# Shaping a minibinder for a bacterial lipoprotein

The target is a bacterial lipoprotein. Its site is a patch of β-strands and loops that offers exposed backbone alongside aromatic, aliphatic and charged side chains.

Target: MKRLVLPLVLFAMLTACSPPLRDEAGGRESGAFHLACYNAAGRLKWSETAHNALADEGEQLFLNVVLRGGTAPANTYLRLYNTTPEETSTLAGIAAYEPSGNGYSPQALPSSSSGWLSLALDSGDYMATSVTKTFTASGGTIGPVTHLVLATSSDNSGKLVSYAALSTTRTLADGDSLQVTYRLKMQ

Starting binder, 68 residues: MLEYDKDESYIFVETNDGKRFEFQLKLIKDGKLKVTITDLKTGKKKEVIFDDADEVTLADLKKAAEKF

Computed backbone of the complex, before any changes:
């Protein structure tokens, strides 16, 4: 089984349940990209949830926009990469690892309710849920891809907001559609 | 050959009338797929069973949500 690290949580149910939690992470970085890949005939090939991490550039962006009068980006973009970002990575620094051609393009999420359908409590923390966006391979494959990213630009001049590892390296075959929904949760 | 994360496999579907649903997938016996459909606006849930997990399409999922 792949990544099956469950944080210990407090159960209201009974007895045999241990109340002690190994909640060392404090709040949860519980945001995630929800992925579904369909072939050209529309048949579901695979599905997974990829848990995100915030990059330092994303933290700076949020603080600057909210507290220092910074301009919010008009869009964020879901983007695919064949590299492992770290919290100190920059969007420019990973530029060489994005696929090109065969129908690949960054997928825009307007910074408004048209790109983010809800902002609601989820287990006591606010969570924003995006519309679903689709990457479609045409004329050839897209990939290999190891990570998904949220960025503030479709080029490399913006900021790396967040990133998540896929469970395995993935390639979209010609005609495949990868649908992505992002739930970003603040602790 | 459906590959999914059995603990965290969620699919999101928008129907033609703009309603949005969350689908949680579970393989059950005889190669069937049980799907828990949640209306994301109301929180109401419904279960549907597909007879062949390997043949489920996005169109099938949209149709199931439209009958919700």
């Amino acid at each position: 089984m792949k990544r099956l690290v469950l944080p210990l949580v407090l159960f209201a149910m009974l007895t045999a349940c241990s109340p002690p939690l190994r909640d060392e992470a404090g709040g949860r970085e519980s945001g995630a990209f929800h992925l579904a890949c369909y072939n050209a005939a529309g048949r579901l090939k695979w599905s997974e949830t990829a848990h995100n991490a915030l990059a330092d550039e994303g933290e700076q962006l949020f603080l600057n926009v909210v507290l220092r009068g910074g301009t919010a980006p008009a869009n964020t973009y879901l983007r695919l990469y064949n590299t492992t970002p770290e919290e100190t990575s920059t969007l420019a620094g990973i530029a060489a690892y994005e696929p090109s051609g065969n129908g690949y393009s960054p997928q825009a999420l307007p910074s408004s309710s048209s790109g983010w359908l809800s902002l609601a409590l989820d287990s006591g923390d606010y969570m924003a849920t995006s519309v679903t966006k689709t990457f479609t391979a045409s004329g050839g494959t897209i990939g290999p891809v190891t990570h998904l990213v949220l960025a503030t630009s479709s080029d490399n001049s913006g900021k790396l907001v967040s990133y998540a590892a896929l469970s395995t390296t993935r390639t979209l075959a010609d005609g495949d559609s990868l649908q992505v929904t992002y739930r970003l949760k603040m602790q | 050959m459906l590959e999914y994360d059995k603990d965290e496999s969620y699919i999101f579907v928008e129907t033609n009338d703009g309603k949005r649903f969350e689908f949680q997938l579970k393989l059950i016996k005889d190669g069937k797929l049980k799907v828990t459909i949640t209306d994301l606006k109301t929180g109401k849930k419904k279960e549907v069973i597909f007879d062949d997990a390997d043949e489920v399409t996005l169109a099938d999922l949209k149709k199931a949500a439209e009958k919700f």

The structures here are computed and the binding outcomes are computational predictions, not measured results. At the start, the binder's N-terminal loop pairs with the target backbone at Lys45 and Ser47, its first two strands meet His34, Leu117 and Arg183 of the target, and the approach to its helix lies along the target's Gly42–Leu44. Each variant changes the binder and is compared with the template, the best design so far.

## 1. K26T

K26T is strongly disfavored by the calculation. Lys26, in the binder's second strand, has no lasting contact with the target, yet with threonine the binder cannot be placed reliably. The contacts do not explain this.

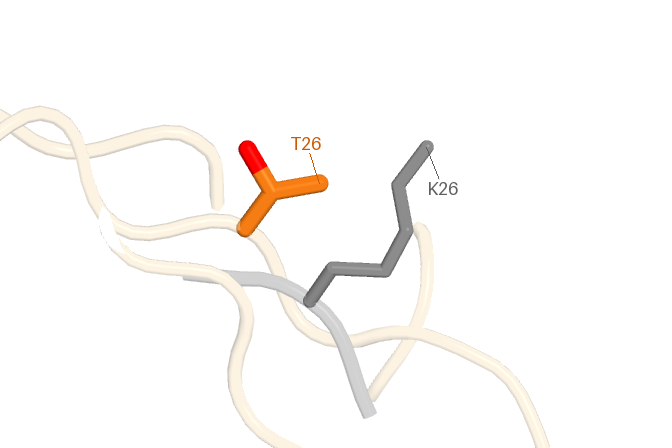
K26T, with the old side chain gray and the new one orange; target residues, blue in the close-ups, are too distant to appear here. Here and below, any dashes link polar atoms that lie close in one sampled model; only those that persist from model to model count as bonds in the text.

## 2. E8R/L61K

The calculation strongly disfavors E8R/L61K. The binder's loop residue Glu8 hydrogen-bonds to the target's Thr49 and His51, while Leu61, in the helix, grazes target Tyr38. The variant has no dependable binding position. Either reversing a charge or putting one in a hydrophobic position could be responsible.

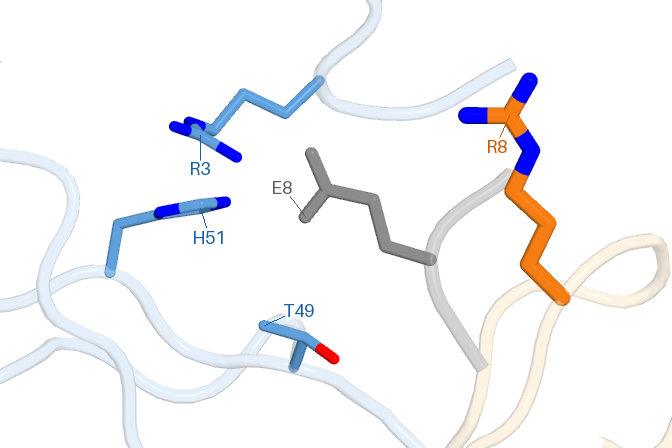
E8R, overlaid on the template's pose, with target Arg3, Thr49 and His51.

## 3. D5S/R20E

D5S/R20E is disfavored. In the template, binder Asp5 pairs its backbone with target Ser47 and rests against Glu48, and binder Arg20 lies on target Leu117. The variant's placement is uncertain, and the effects of the two changes cannot be separated.

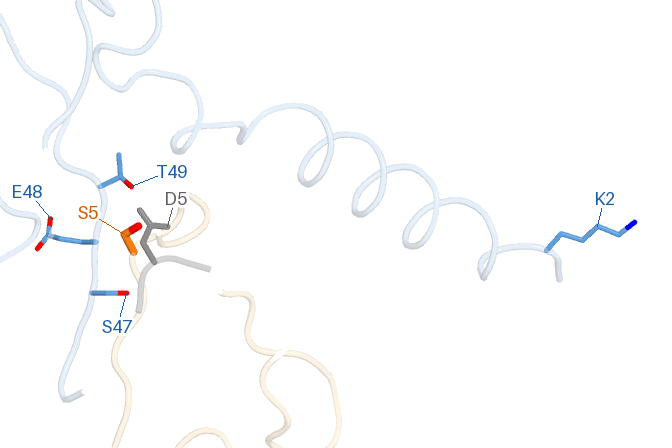
D5S with target Lys2, Ser47, Glu48 and Thr49.

## 4. E3A/E55M/T57S

E3A/E55M/T57S is heavily disfavored. Binder Glu3 and Glu55 form salt bridges with target Arg170 and Arg43, respectively, and binder Thr57 sits against target Gly42 and Arg43. No reliable complex emerges, plausibly because alanine and methionine cannot pair with the arginines, though no change is tested alone.

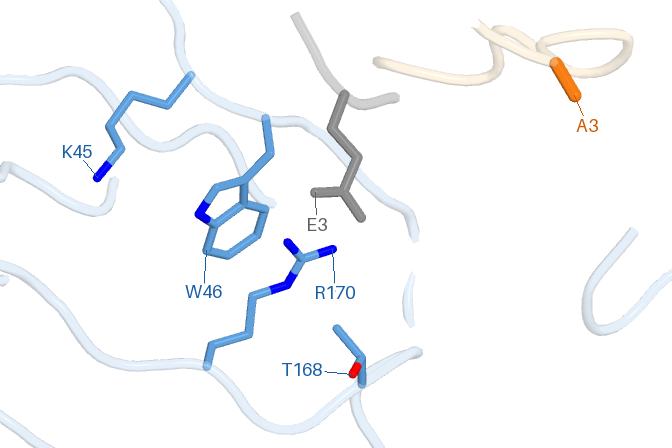
E3A, overlaid on the template's pose, with target Lys45, Trp46, Thr168 and Arg170.

## 5. R20Y

R20Y is favored by the calculation and becomes the template. Arg20, in the binder's second strand, contacts only target Leu117. Tyrosine keeps that contact, reaches Val131 and hydrogen-bonds to the backbone of Thr132. Its ring probably suits this hydrophobic patch better than a flexible, charged side chain, and the gain comes even though binder Ile11 loses touch with target Leu44.

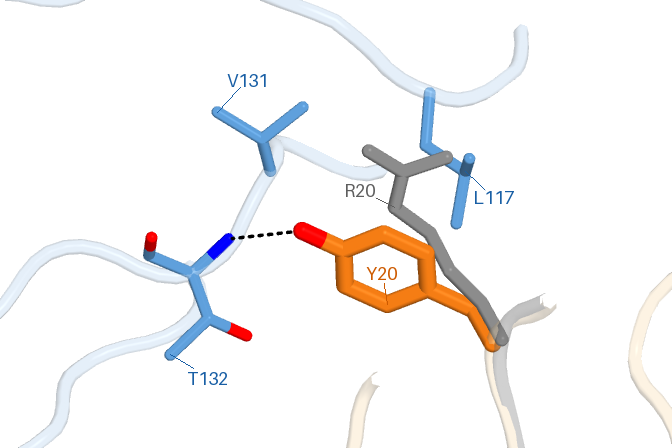
R20Y with target Leu117, Val131 and Thr132.

## 6. E8Y

The calculation weighs heavily against E8Y. Binder Glu8 hydrogen-bonds to target Thr49 and His51, whereas tyrosine merely brushes Thr49. Binder Glu3 also loses its backbone pairing with target Lys45 and Ser47 and its contact with Trp46, while binder Met1 pairs with Lys45 instead. The bulky ring appears to shift the whole N-terminal segment.

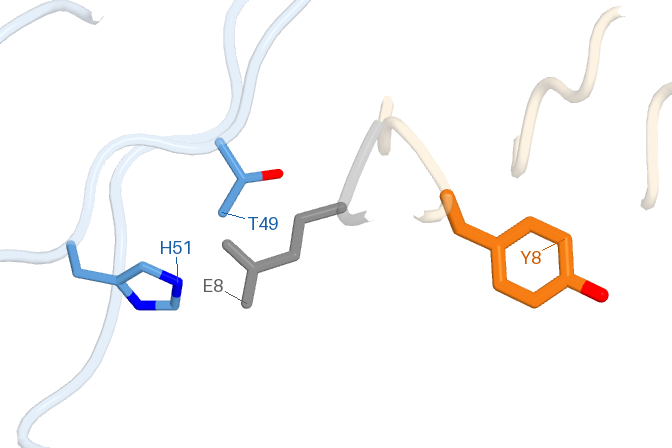
E8Y with target Thr49 and His51.

## 7. Y4K

Y4K is neither favored nor disfavored, so the template stays. The binder's Tyr4 only skims target Ser47, and lysine finds no steady partner. Binder Glu3 and Asp5 lose their backbone bonds to Ser47, but new contacts may compensate: binder Leu2 meets target Trp46, and binder Tyr10 bonds through backbone to target His34 and Thr49.

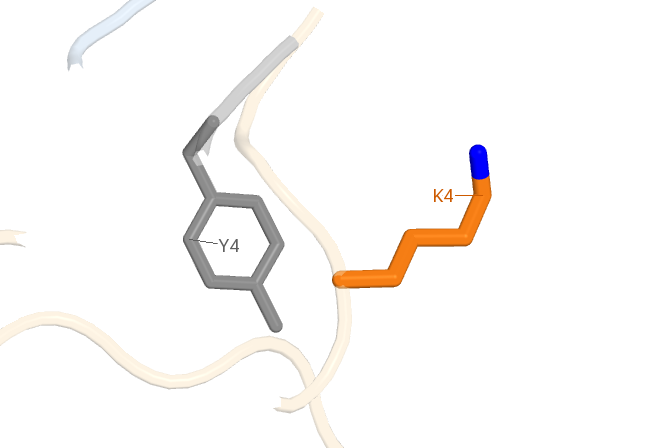
Y4K, with the old binder overlaid on the new pose and no target residue near enough to draw.

## 8. L58W

L58W is strongly disfavored. Leu58, at the start of the binder's helix, nestles against target Tyr38 and pairs its backbone with Gly42. With tryptophan, the binder has no trustworthy placement. The large indole probably cannot fit where the backbones approach so closely.

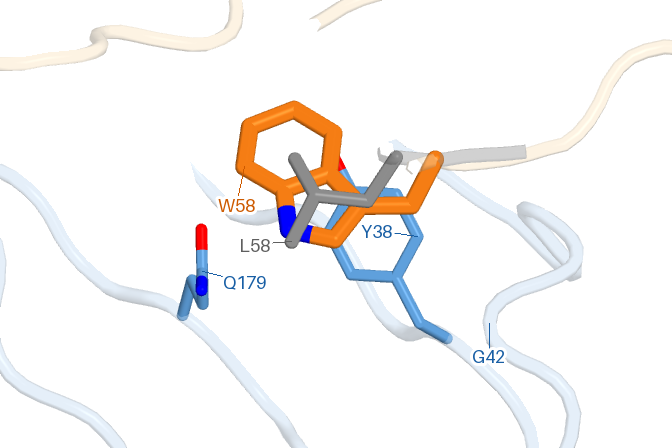
L58W, overlaid on the template's pose, with target Tyr38, Gly42 and Gln179.

## 9. E8N

The calculation is indifferent to E8N, which is not kept. Asparagine retains the binder's backbone hydrogen bond to target Thr49 but gives up glutamate's bond to His51 and its packing against both residues. Those side-chain contacts seem to contribute little.

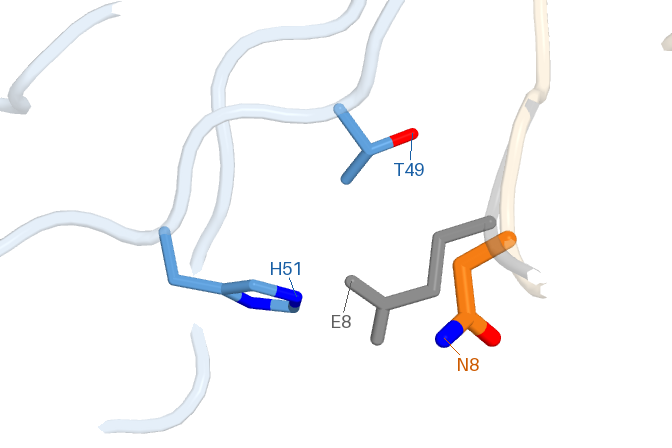
E8N with target Thr49 and His51.

## 10. E8A

E8A comes out level with the template, which remains in place. Alanine also loses target His51 and keeps the backbone bond to Thr49. Since a methyl group suffices, the cost of tyrosine at this binder position more likely comes from bulk than from the missing carboxylate.

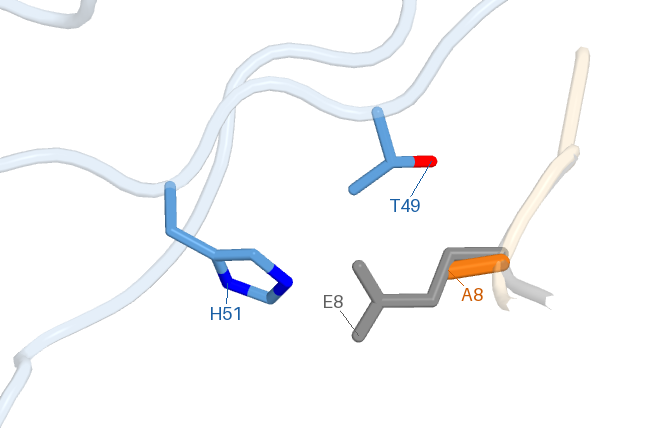
E8A with target Thr49 and His51.

## 11. E8I/F12M

E8I/F12M is disfavored by a wide margin. Binder Ile8 makes no steady contact, losing even the backbone bond to target Thr49. In the binder's first strand, Phe12 spans target His34, Thr181 and Arg183, while methionine reaches only Thr181. Either loss may matter, and new contacts from binder Leu2 and Tyr4 to target Lys45 and Leu44 do not make up the difference.

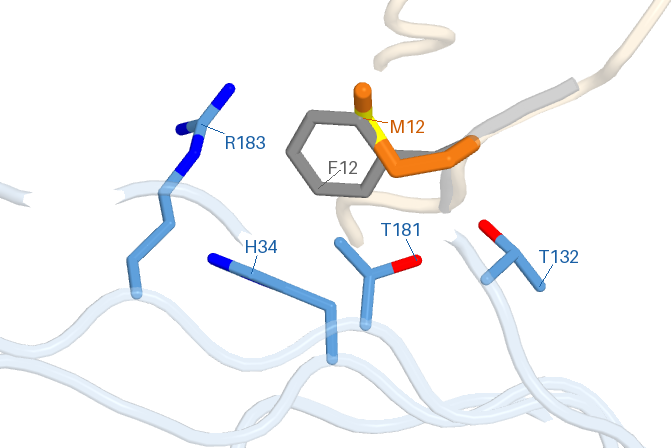
F12M with target His34, Thr132, Thr181 and Arg183.

## 12. Y20R/L25M

The calculation strongly disfavors Y20R/L25M. The variant removes the binder tyrosine that contacts target Leu117, Val131 and Thr132, and replaces binder Leu25, which lightly touches target Leu44 and Ser47. It cannot be positioned with confidence. Because the starting binder has a defined pose with Arg20, Met25 may share the blame.

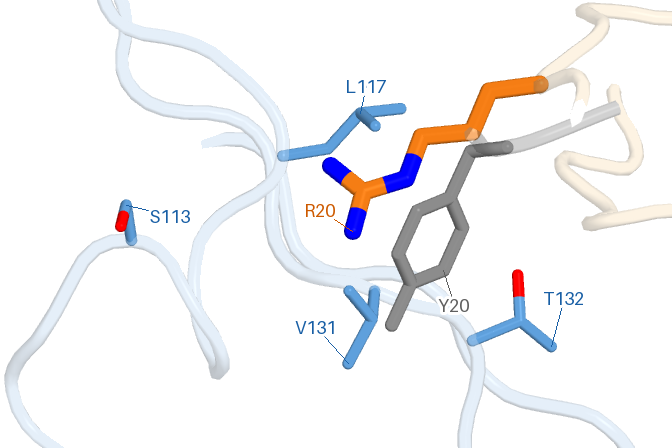
Y20R with target Ser113, Leu117, Val131 and Thr132.

## 13. L40M/L61F

L40M/L61F is favored and carried forward as the template. In a binder loop, Leu40 hardly reaches target Leu117 and Arg183, whereas methionine settles against Leu117 and Thr129. In the helix, phenylalanine turns a glancing contact with target Tyr38 into packing against Tyr38 and Leu44. Binder Val56 also gains packing with Leu44, though binder Tyr20 loses its bond to target Thr132. Fuller hydrophobic contact is the likely benefit, from either change or both.

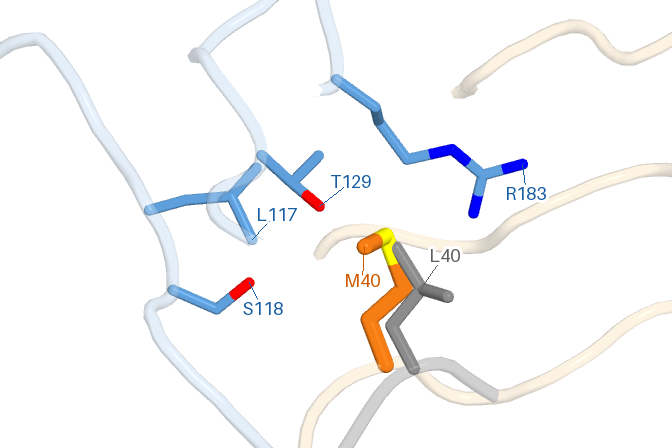
L40M with target Leu117, Ser118, Thr129 and Arg183.

## 14. E8S/E22D/F61N

E8S/E22D/F61N is strongly disfavored, and no reliable pose remains. In the template, binder Glu8 has its backbone bond to target Thr49, Glu22 forms a salt bridge with target Arg183, and Phe61 covers target Tyr38 and Leu44. Since position 8 accepts other small residues, suspicion falls on the shorter reach of aspartate or on polar asparagine facing a hydrophobic surface.

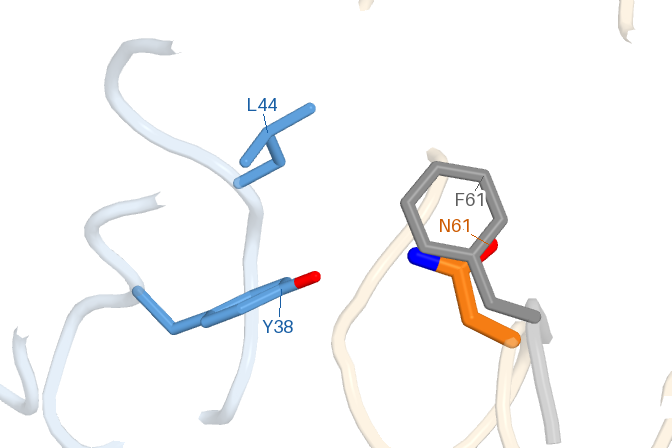
F61N, overlaid on the template's pose, with target Tyr38 and Leu44.

## 15. Y4I/I11T/D54S

The calculation strongly favors Y4I/I11T/D54S, making it the template. In the binder's first strand, Ile11 rests on target Ala36, while threonine hydrogen-bonds to Tyr38 and Gln179. It keeps the β-branching that suits a strand and adds a hydroxyl. Binder Ile4 trades tyrosine's packing on target Ser47 for faint contact with Leu44 and Ser47, and binder Ser54, like Asp54, just skims target Arg43. The new hydrogen bonds are a possible explanation, but no change is isolated.

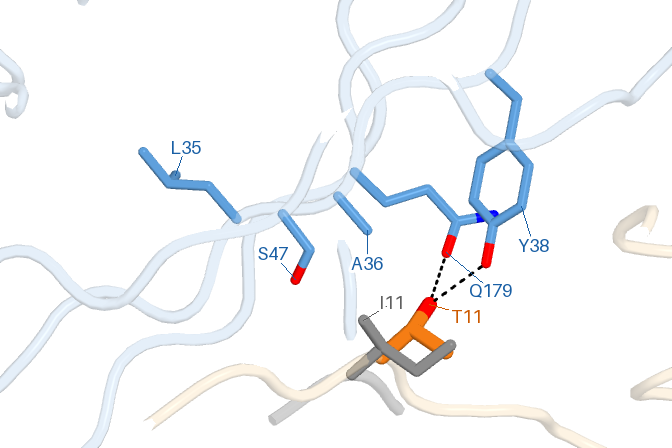
I11T with target Leu35, Ala36, Tyr38, Ser47 and Gln179.

## 16. F12L

F12L makes no appreciable difference to the calculation, and the template stands. Leucine keeps target Thr181 but loses phenylalanine's contacts with His34 and Arg183. Binder Thr11 swaps its hydrogen bonds for contact with target Ala36, and binder Val56 no longer packs against target Leu44. The even outcome suggests that neither the ring nor the Thr11 bonds are indispensable.

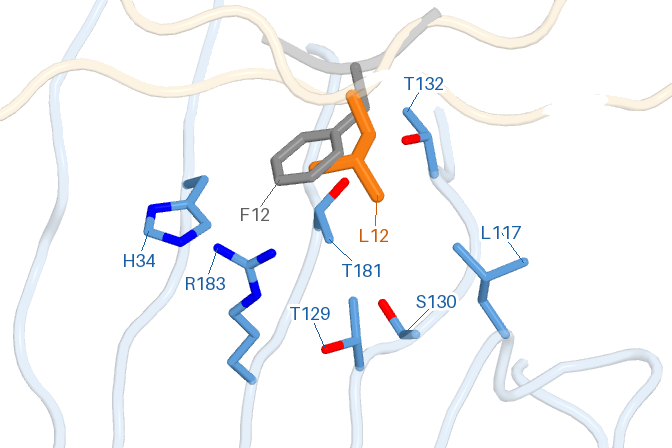
F12L with target His34, Leu117, Thr129, Ser130, Thr132, Thr181 and Arg183.

## What the target wants

The best design is variant 15, carrying Y4I/I11T/R20Y/L40M/D54S/L61F. It is strongly favored over the start, and its interface is predicted with confidence.

Final binder: MLEIDKDESYTFVETNDGKYFEFQLKLIKDGKLKVTITDMKTGKKKEVIFDDASEVTLADFKKAAEKF

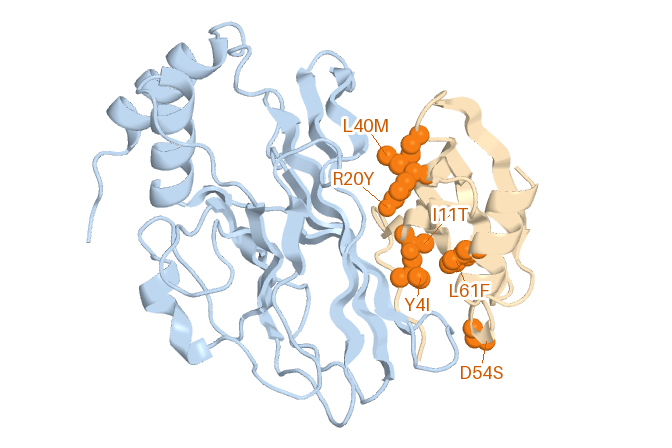
The final complex, with the target pale blue, the binder pale orange and the side chains that differ from the start as orange spheres.

The predictions favor a binder that pairs with exposed target backbone and covers the hydrophobic patches nearby. Binder Glu3, Asp5 and Glu8 run along target Lys45–Thr49, while binder Val56 and Leu58 pair with target Leu44 and Gly42. For the target's Leu117 patch, the clearest preference is tyrosine at binder position 20, accompanied by Met40. Against target Tyr38 and Leu44, the favored binder places Leu58 and Phe61, with Thr11 offering a hydroxyl nearby. Position 12 accepts phenylalanine or leucine.

Binder Glu3, Glu22 and Glu55 pair with target Arg170, Arg183 and Arg43, respectively, and seem worth keeping, although none is tested alone. Position 8 accepts glutamate, asparagine or alanine. The predictions argue against tyrosine there, tryptophan at 58 and threonine at 26, and, less certainly, against isoleucine at 8 and polar or charged side chains at 61.